Substitutions in a minibinder against a NIPSNAP domain-containing protein

The target was a NIPSNAP domain-containing protein from a Rhodobiaceae bacterium.

Target sequence: MVKYLLGFITIAFFGISNLNAAPLHSYYCFSTTQPQEVVASMDSWLTSEAAKGLPTVRLWSMALNGELPETHCVVFENTDEDGFESMLQIFSSTEGQEFLSNFGEITVDGLEGAGTPIVSYGDSDFSKNNALMLFNVSVRNPKAYVRLWSELMQSSNIAGSATLFADTFTGVDRRTHYIAIAGPSLAAVRTSVSEILESPEGREFLKKTVKVRKLISVNLMYHIKSWN

Starting minibinder: PKVKFYFEDNPFMRELLRFIMDDEDDDFDDDDDDYRRYMDRLRRKLKRLFRRVRGELSGRELRSLFLRAWYMFNAFFGMSEREFDRFFDR

Backbone model:
Amino acid sequence: MVKYLLGFITIAFFGISNLNAAPLHSYYCFSTTQPQEVVASMDSWLTSEAAKGLPTVRLWSMALNGELPETHCVVFENTDEDGFESMLQIFSSTEGQEFLSNFGEITVDGLEGAGTPIVSYGDSDFSKNNALMLFNVSVRNPKAYVRLWSELMQSSNIAGSATLFADTFTGVDRRTHYIAIAGPSLAAVRTSVSEILESPEGREFLKKTVKVRKLISVNLMYHIKSWN
Amino acid sequence: PKVKFYFEDNPFMRELLRFIMDDEDDDFDDDDDDYRRYMDRLRRKLKRLFRRVRGELSGRELRSLFLRAWYMFNAFFGMSEREFDRFFDR
């Protein structure tokens, strides 16, 4: 009797005290003809006292994104939903609203949403690994896809980093998941992707995922700046 | 780190992730009976895990864990929050 009661509560006693919240990476994409003014405006806001408490913020250029009009995306890397709600409060301040008003004078809003990272590999230092291929995917069987993709990445040698996201609050039409593969140059990323997919493991992955997912598009992005 | 799974930083989520990632369940075709049985096992597992921790967590902590579980089910099964609520309550 006592042994079973003690066994039943052991997991609860140790594990939940270290609970980490699910991260939420919100993305806000826009077009601009004044990219230098965008950087200056973000620099001024994100280094101000009023912006303290915001998560890591990253600015990306959309170098090759098909017929989409957006030229840039900002990503807020919140560690949980409470952080996202705190971010909304920071932007509701007088200083936050002034920033948004001024930012809106030099940008045109585009797509927006939020993804949840599922698994990542490698080195996500984007000052070093500044070229990113974004794979936009519609996944019919997400459980199978996450397993197969994770197995492929574990058997692979990538130049920088790779992260699989669920598009929890969908901002891109028909996309359910996306993969971000970053490296030190376009050539390095393209070569890494090509070598992975041409390997025996990559060929097996492609064969097994034919009915699991549909590739929507592949975009090229470059890291511009991050604020911590 | 070289590899990071975002749903295994605590024993609750790790145990749930391991249950979900069992390789033998990946090959469900459109046969509803096998998928239904798997989803029933998964629902019972999730309920057992929550019963284990209910006495040890505050209401806020339980809500946070439930929300975390929904993010996982959205990522692995495409469930909306409403669908996850119905799944859990079934």

Every structure and binding outcome here came from computation, and none was measured.

Round 1 changed the binder's tyrosine 71 to phenylalanine, which was predicted to be about equivalent to the parent, the best design so far. In the third helix, Tyr71 had hydrogen-bonded to the target's Glu81 and rested on Thr168. Phenylalanine lost that bond but lay against Leu24, Thr168 and Phe169, suggesting that the hydroxyl was dispensable. The parent was kept.

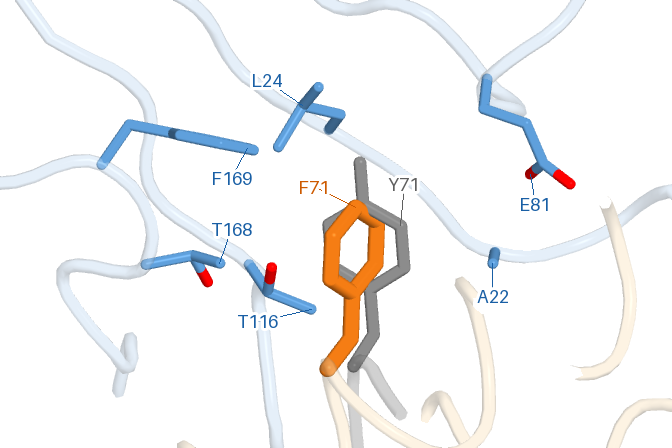
Tyrosine 71 to phenylalanine near the target's Leu24, Glu81, Thr168 and Phe169, with the old side chain gray, the new one orange and target residues blue. These views use one predicted model apiece and draw its polar contacts as dashes; only those that persist from model to model count as bonds in the text.

In round 2, alanine 75 to valine lowered the predicted affinity and was dropped. Ala75, in the same helix, sat against the target's Ile118 and made a backbone hydrogen bond to His177. The variant could not be placed reliably, perhaps because a branched side chain was too bulky there.

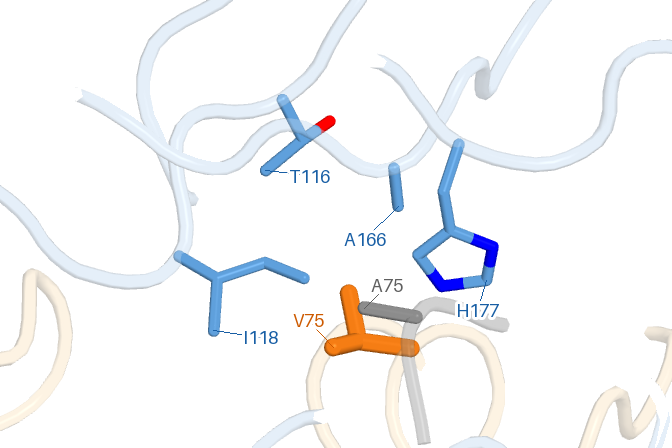
Alanine 75 to valine, with the target's Ile118 and His177.

The prediction for round 3 was that arginine 52 to glutamine strengthened binding, and this variant became the parent. Arg52, in the second helix, had no consistent target contact, and glutamine only grazed the target's Phe13. A neutral side chain may have suited that hydrophobic stretch better, but the contacts explained little.

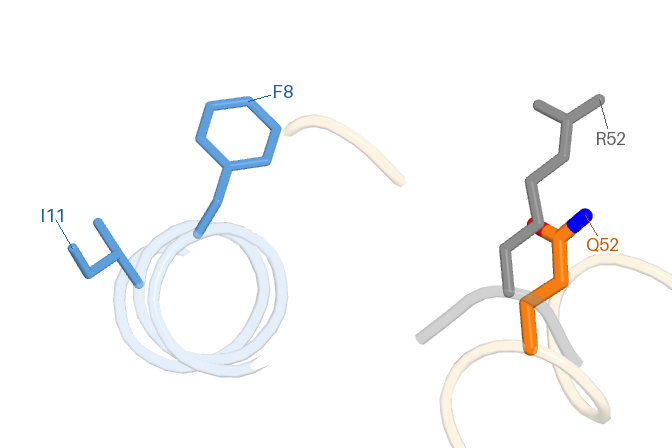
Arginine 52 to glutamine, with the target's Phe8 and Ile11.

Round 4, phenylalanine 28 to aspartate, was predicted to be worse than the parent and was discarded. This loop residue had only brushed the target's Asn141 and Lys143, yet the variant had no dependable placement. Another charge in an already acidic binder loop may have unsettled it.

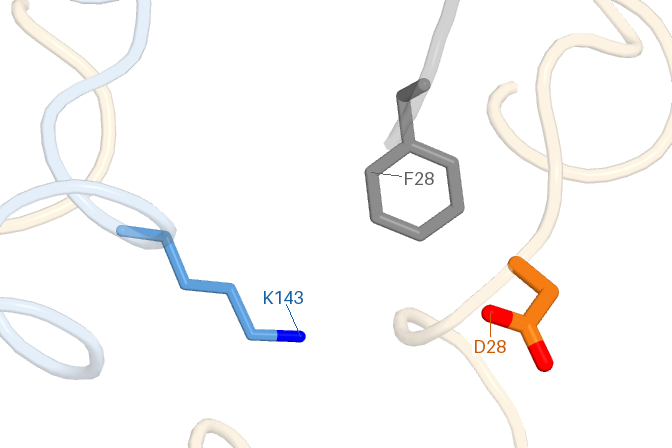
Phenylalanine 28 to aspartate, laid onto the parent's pose near the target's Lys143.

The round 5 variant combined arginine 68 to leucine with alanine 75 to glycine. Its predicted affinity fell sharply, and neither was kept. Arg68, in the third helix, had touched the target's Asn20 and formed salt bridges with Asp80 and Glu81, which leucine cannot do. Glycine removed the methyl group beside Ile118 and tends to loosen helices. The binding position became uncertain, and either substitution could have been responsible.

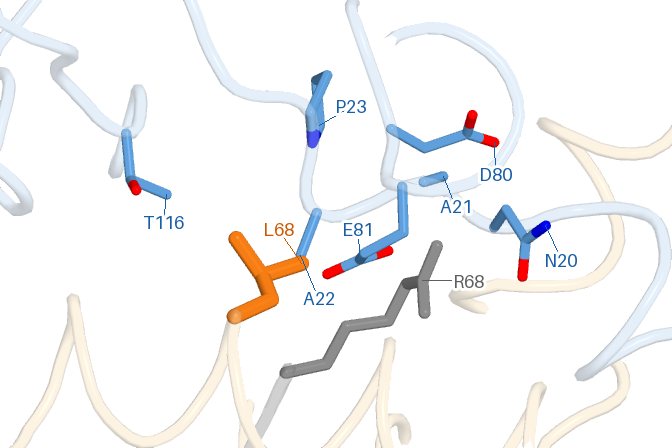
Arginine 68 to leucine, laid onto the parent's pose near the target's Asn20, Asp80 and Glu81.

In round 6, phenylalanine 88 to leucine was expected to weaken binding, so the parent stayed. Phe88, in the fourth helix, had no regular contact with the target, yet the variant could not be positioned with confidence. The ring may have supported the binder's own fold.

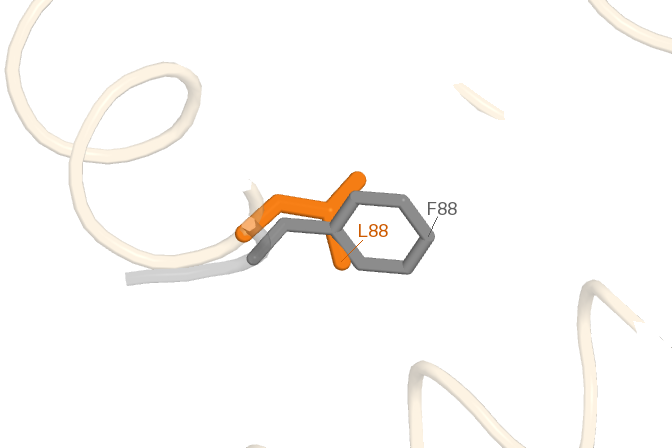
Phenylalanine 88 to leucine, with no target residue close enough to draw.

Round 7 changed aspartate 23 to asparagine, which was modelled as worse than the parent and set aside. Asp23, in a loop, had skimmed the target's Lys143. Asparagine made a backbone hydrogen bond to it and the binder's Arg68 gained one to Ala21, but Tyr71 left Leu24. Losing a negative charge near the lysine may have outweighed the new bonds.

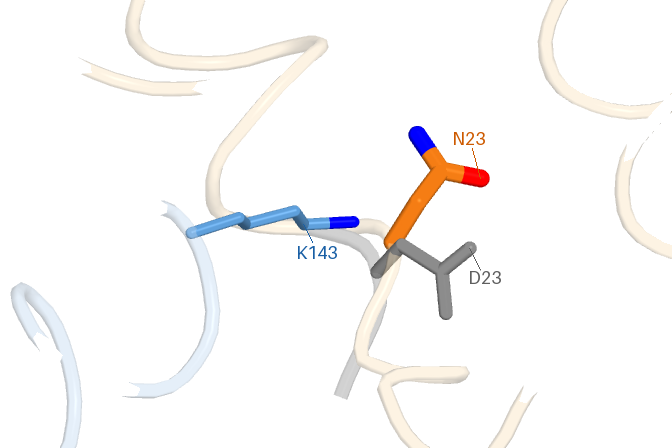
Aspartate 23 to asparagine, with the target's Lys143.

The round 8 variant carried serine 64 to arginine and arginine 68 to tyrosine. Predicted affinity rose, making it the new parent. In the third helix, Ser64's hydrogen bond to the target's Glu81 gave way to a salt bridge from Arg64 to Asp82. Position 68 gave up its own salt bridges and laid a ring against the target's Ala21, Ala22 and Pro23. The pair plausibly kept a positive charge at the acidic patch while covering a nonpolar loop, though neither was tested alone.

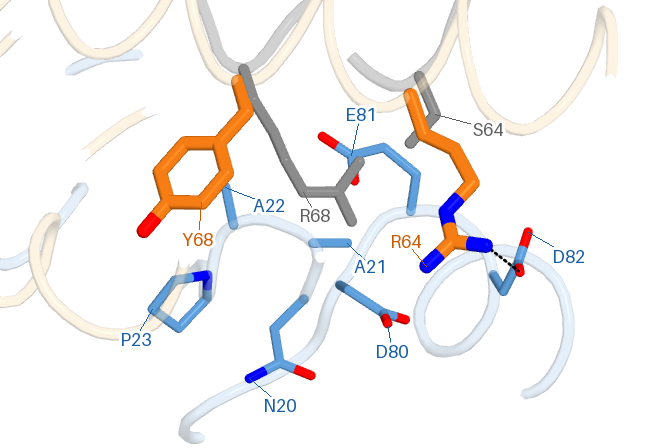
Serine 64 to arginine and arginine 68 to tyrosine, with the target's Ala21, Ala22, Pro23, Glu81 and Asp82.

For round 9, the prediction was that leucine 67 to glutamine weakened binding, and it was dropped. Both side chains leaned on the target's Glu81 from the third helix. Elsewhere, the binder's Tyr71 lost Leu24 and Asp23 lost a backbone hydrogen bond to Lys143, so the nonpolar leucine may have helped seat the binder.

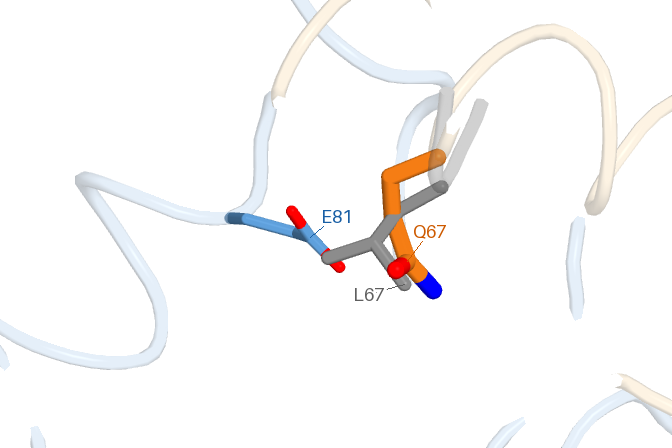
Leucine 67 to glutamine, with the target's Glu81.

Round 10, tyrosine 38 to tryptophan, was computed to be worse than the parent and was not kept. From the second helix, Tyr38 had hydrogen-bonded to the target's Lys143, whereas tryptophan simply rested on it. The binder's Phe28 gained contact with Arg140 and Asn141, but Tyr71 again lost Leu24. The larger ring may have shifted the fit.

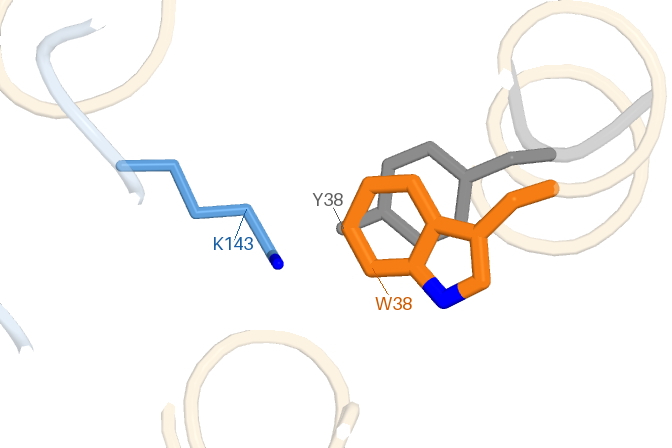
Tyrosine 38 to tryptophan, with the target's Lys143.

The round 11 variant, asparagine 74 to glutamate, had a far lower predicted affinity and was discarded. Asn74, in the third helix, lightly touched the target's Ala166 and Thr168, and with glutamate no reliable complex emerged. A longer, charged side chain was probably hard to accommodate there, especially with the target's Asp167 close by.

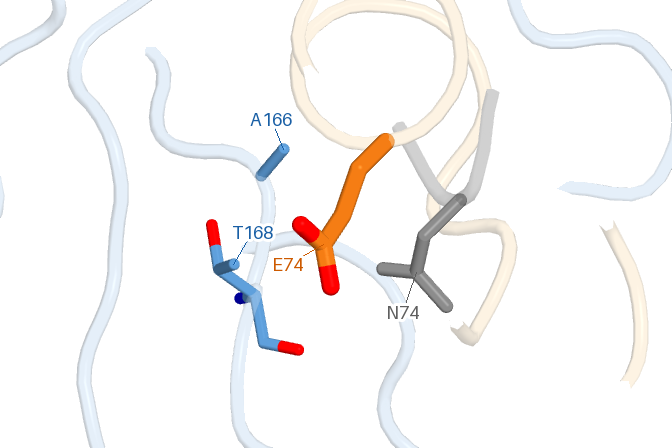
Asparagine 74 to glutamate, with the target's Ala166 and Thr168.

In round 12, tyrosine 71 to leucine was expected to weaken binding, and the parent stayed. Tyr71 now reached the target's Ala22, Leu24, Thr168 and Phe169 and hydrogen-bonded to Glu81. Leucine kept only Ala22. Since phenylalanine had been tolerated, the aromatic ring seemed to be what spanned this site.

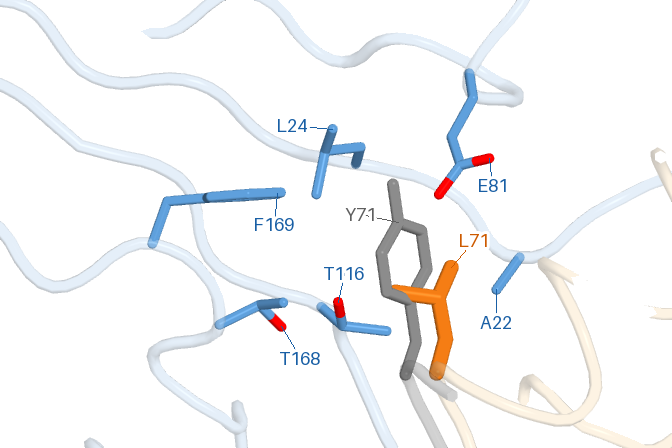
Tyrosine 71 to leucine, with the target's Ala22, Leu24, Glu81, Thr168 and Phe169.

Round 13 paired asparagine 10 to aspartate with phenylalanine 12 to alanine, a combination predicted to be far worse than the parent and dropped. In its loop, the binder's residue 10 stayed against the target's Leu19 but lost a hydrogen bond to the Asn20 backbone, possibly because aspartate lacks a side-chain donor. In the first helix, residue 12 traded faint contact with the target's Phe14 and Leu19 for contact with Ile16. The two effects could not be separated.

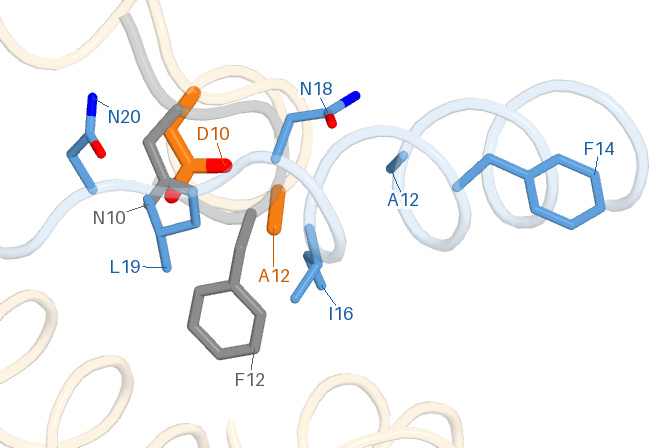
Asparagine 10 to aspartate and phenylalanine 12 to alanine, with the target's Phe14, Ile16, Leu19 and Asn20.

The round 14 variant, proline 1 to asparagine, had a much higher predicted affinity and became the parent. The first residue itself only shifted from grazing the target's Tyr121 to grazing Gln154. Its neighbor Lys2, however, settled against both and made a backbone hydrogen bond to Gln154, while the binder's Tyr38 lost its bond to Lys143. Removing the rigid proline may have let the chain's end lie along the target.

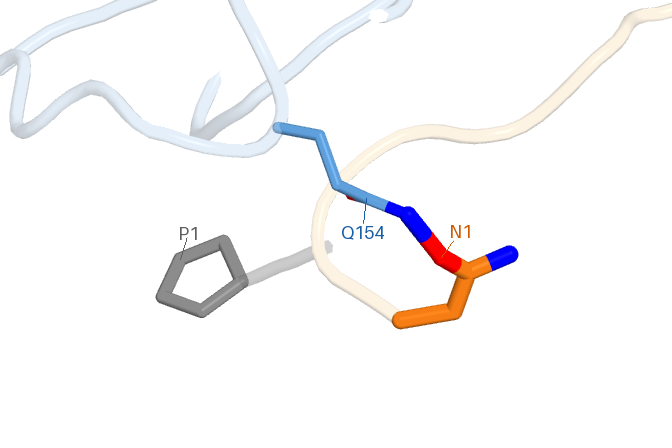
Proline 1 to asparagine near the target's Gln154, with the old binder laid onto the new pose.

The prediction for round 15 was that lysine 4 to arginine greatly weakened binding, and it was discarded. Position 4 kept its backbone hydrogen bond with the target's Ser120. However, the binder's Lys2 lost contact with Gln154 and a bond to the Ser156 backbone, and Arg60 lost a salt bridge with Glu85. The bulkier side chain may have disturbed the N-terminal segment despite keeping its charge.

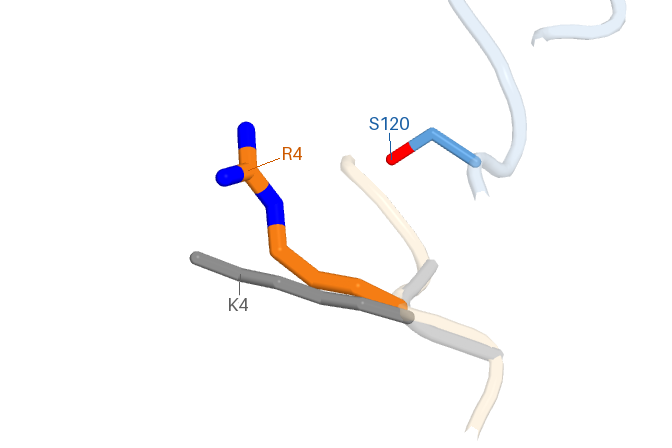
Lysine 4 to arginine, with the target's Ser120.

Round 16 combined leucine 49 to isoleucine with leucine 65 to methionine. The pair was modelled as worse than the parent and set aside. Position 49, in the second helix, made no lasting target contact either way. Leu65, in the third, had rested on the target's Leu19, a contact that methionine and the binder's Asn10 both lost. Poorer coverage of Leu19 was a plausible cause, though neither substitution was isolated.

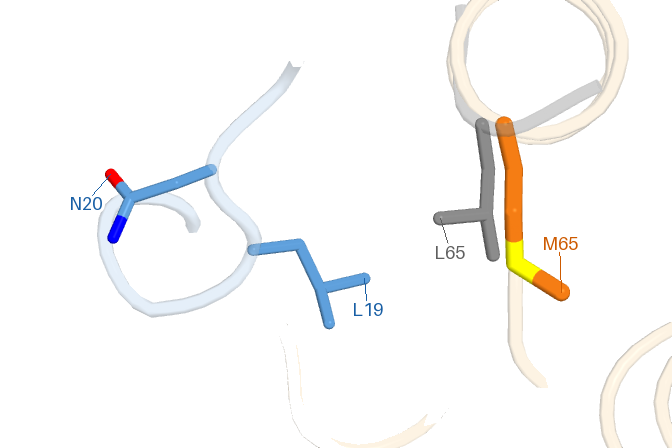
Leucine 65 to methionine, with the target's Leu19 and Asn20.

In round 17, the variant with leucine 49 to phenylalanine had a much lower predicted affinity and was dropped. Neither side chain held the target, but the binder's Asn10 lost Leu19, Glu15 lost Ile11, and Asp26 lost a backbone hydrogen bond to Asn141. The first two losses had also appeared in round 16, hinting that Leu49 shaped the binder from within.

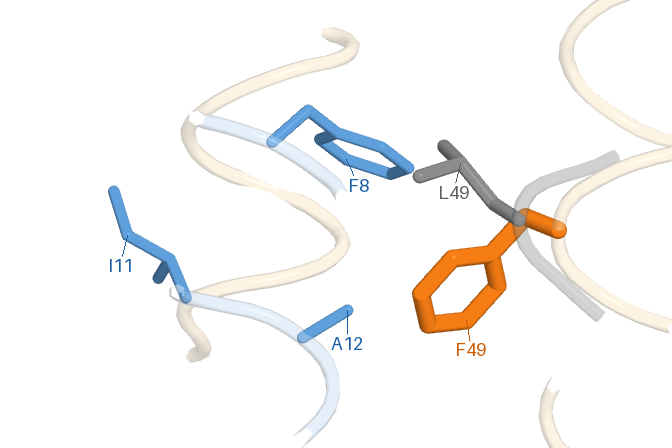
Leucine 49 to phenylalanine, with the target's Phe8, Ile11 and Ala12.

The best design was the round 14 variant, carrying proline 1 to asparagine, arginine 52 to glutamine, serine 64 to arginine and arginine 68 to tyrosine. It was predicted to bind far better than the start, with a confidently modelled interface.

Final sequence: NKVKFYFEDNPFMRELLRFIMDDEDDDFDDDDDDYRRYMDRLRRKLKRLFRQVRGELSGRELRRLFLYAWYMFNAFFGMSEREFDRFFDR

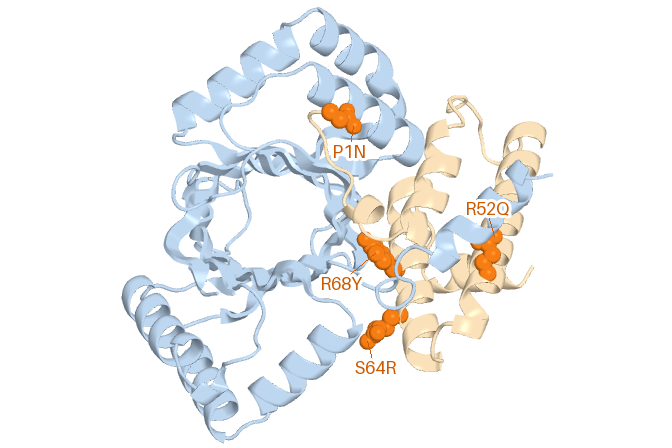
The whole final complex, with the target pale blue, the binder pale orange and side chains that differ from the start as orange spheres.

The predictions favored a binder whose N-terminal segment ran along the target's strand from Thr116 to Tyr121, with backbone hydrogen bonds from Lys4 and Tyr6 and rings at positions 5 to 7. Asparagine was preferred to proline at position 1, with Lys2 reaching the target's Gln154. In the third helix, they favored an aromatic ring at 71 against the target's Leu24, Thr168 and Phe169, a small alanine at 75, a neutral asparagine at 74 and leucine at 67. They also favored Arg64 and Tyr68 together, facing the target's Asp82 and its Ala21 to Pro23 loop. The binder's Trp70, Phe76 and salt-bridging Asp26 contributed further modelled contacts but were never varied.

Around the target's Lys143, the predictions favored keeping the binder's Asp23, Phe28 and Tyr38, and near its hydrophobic N-terminal stretch, glutamine over arginine at 52. They argued against a negative charge at 74, valine at 75, leucine at 71 and arginine at 4, and for leaving Leu49 and Phe88 alone even though neither held the target.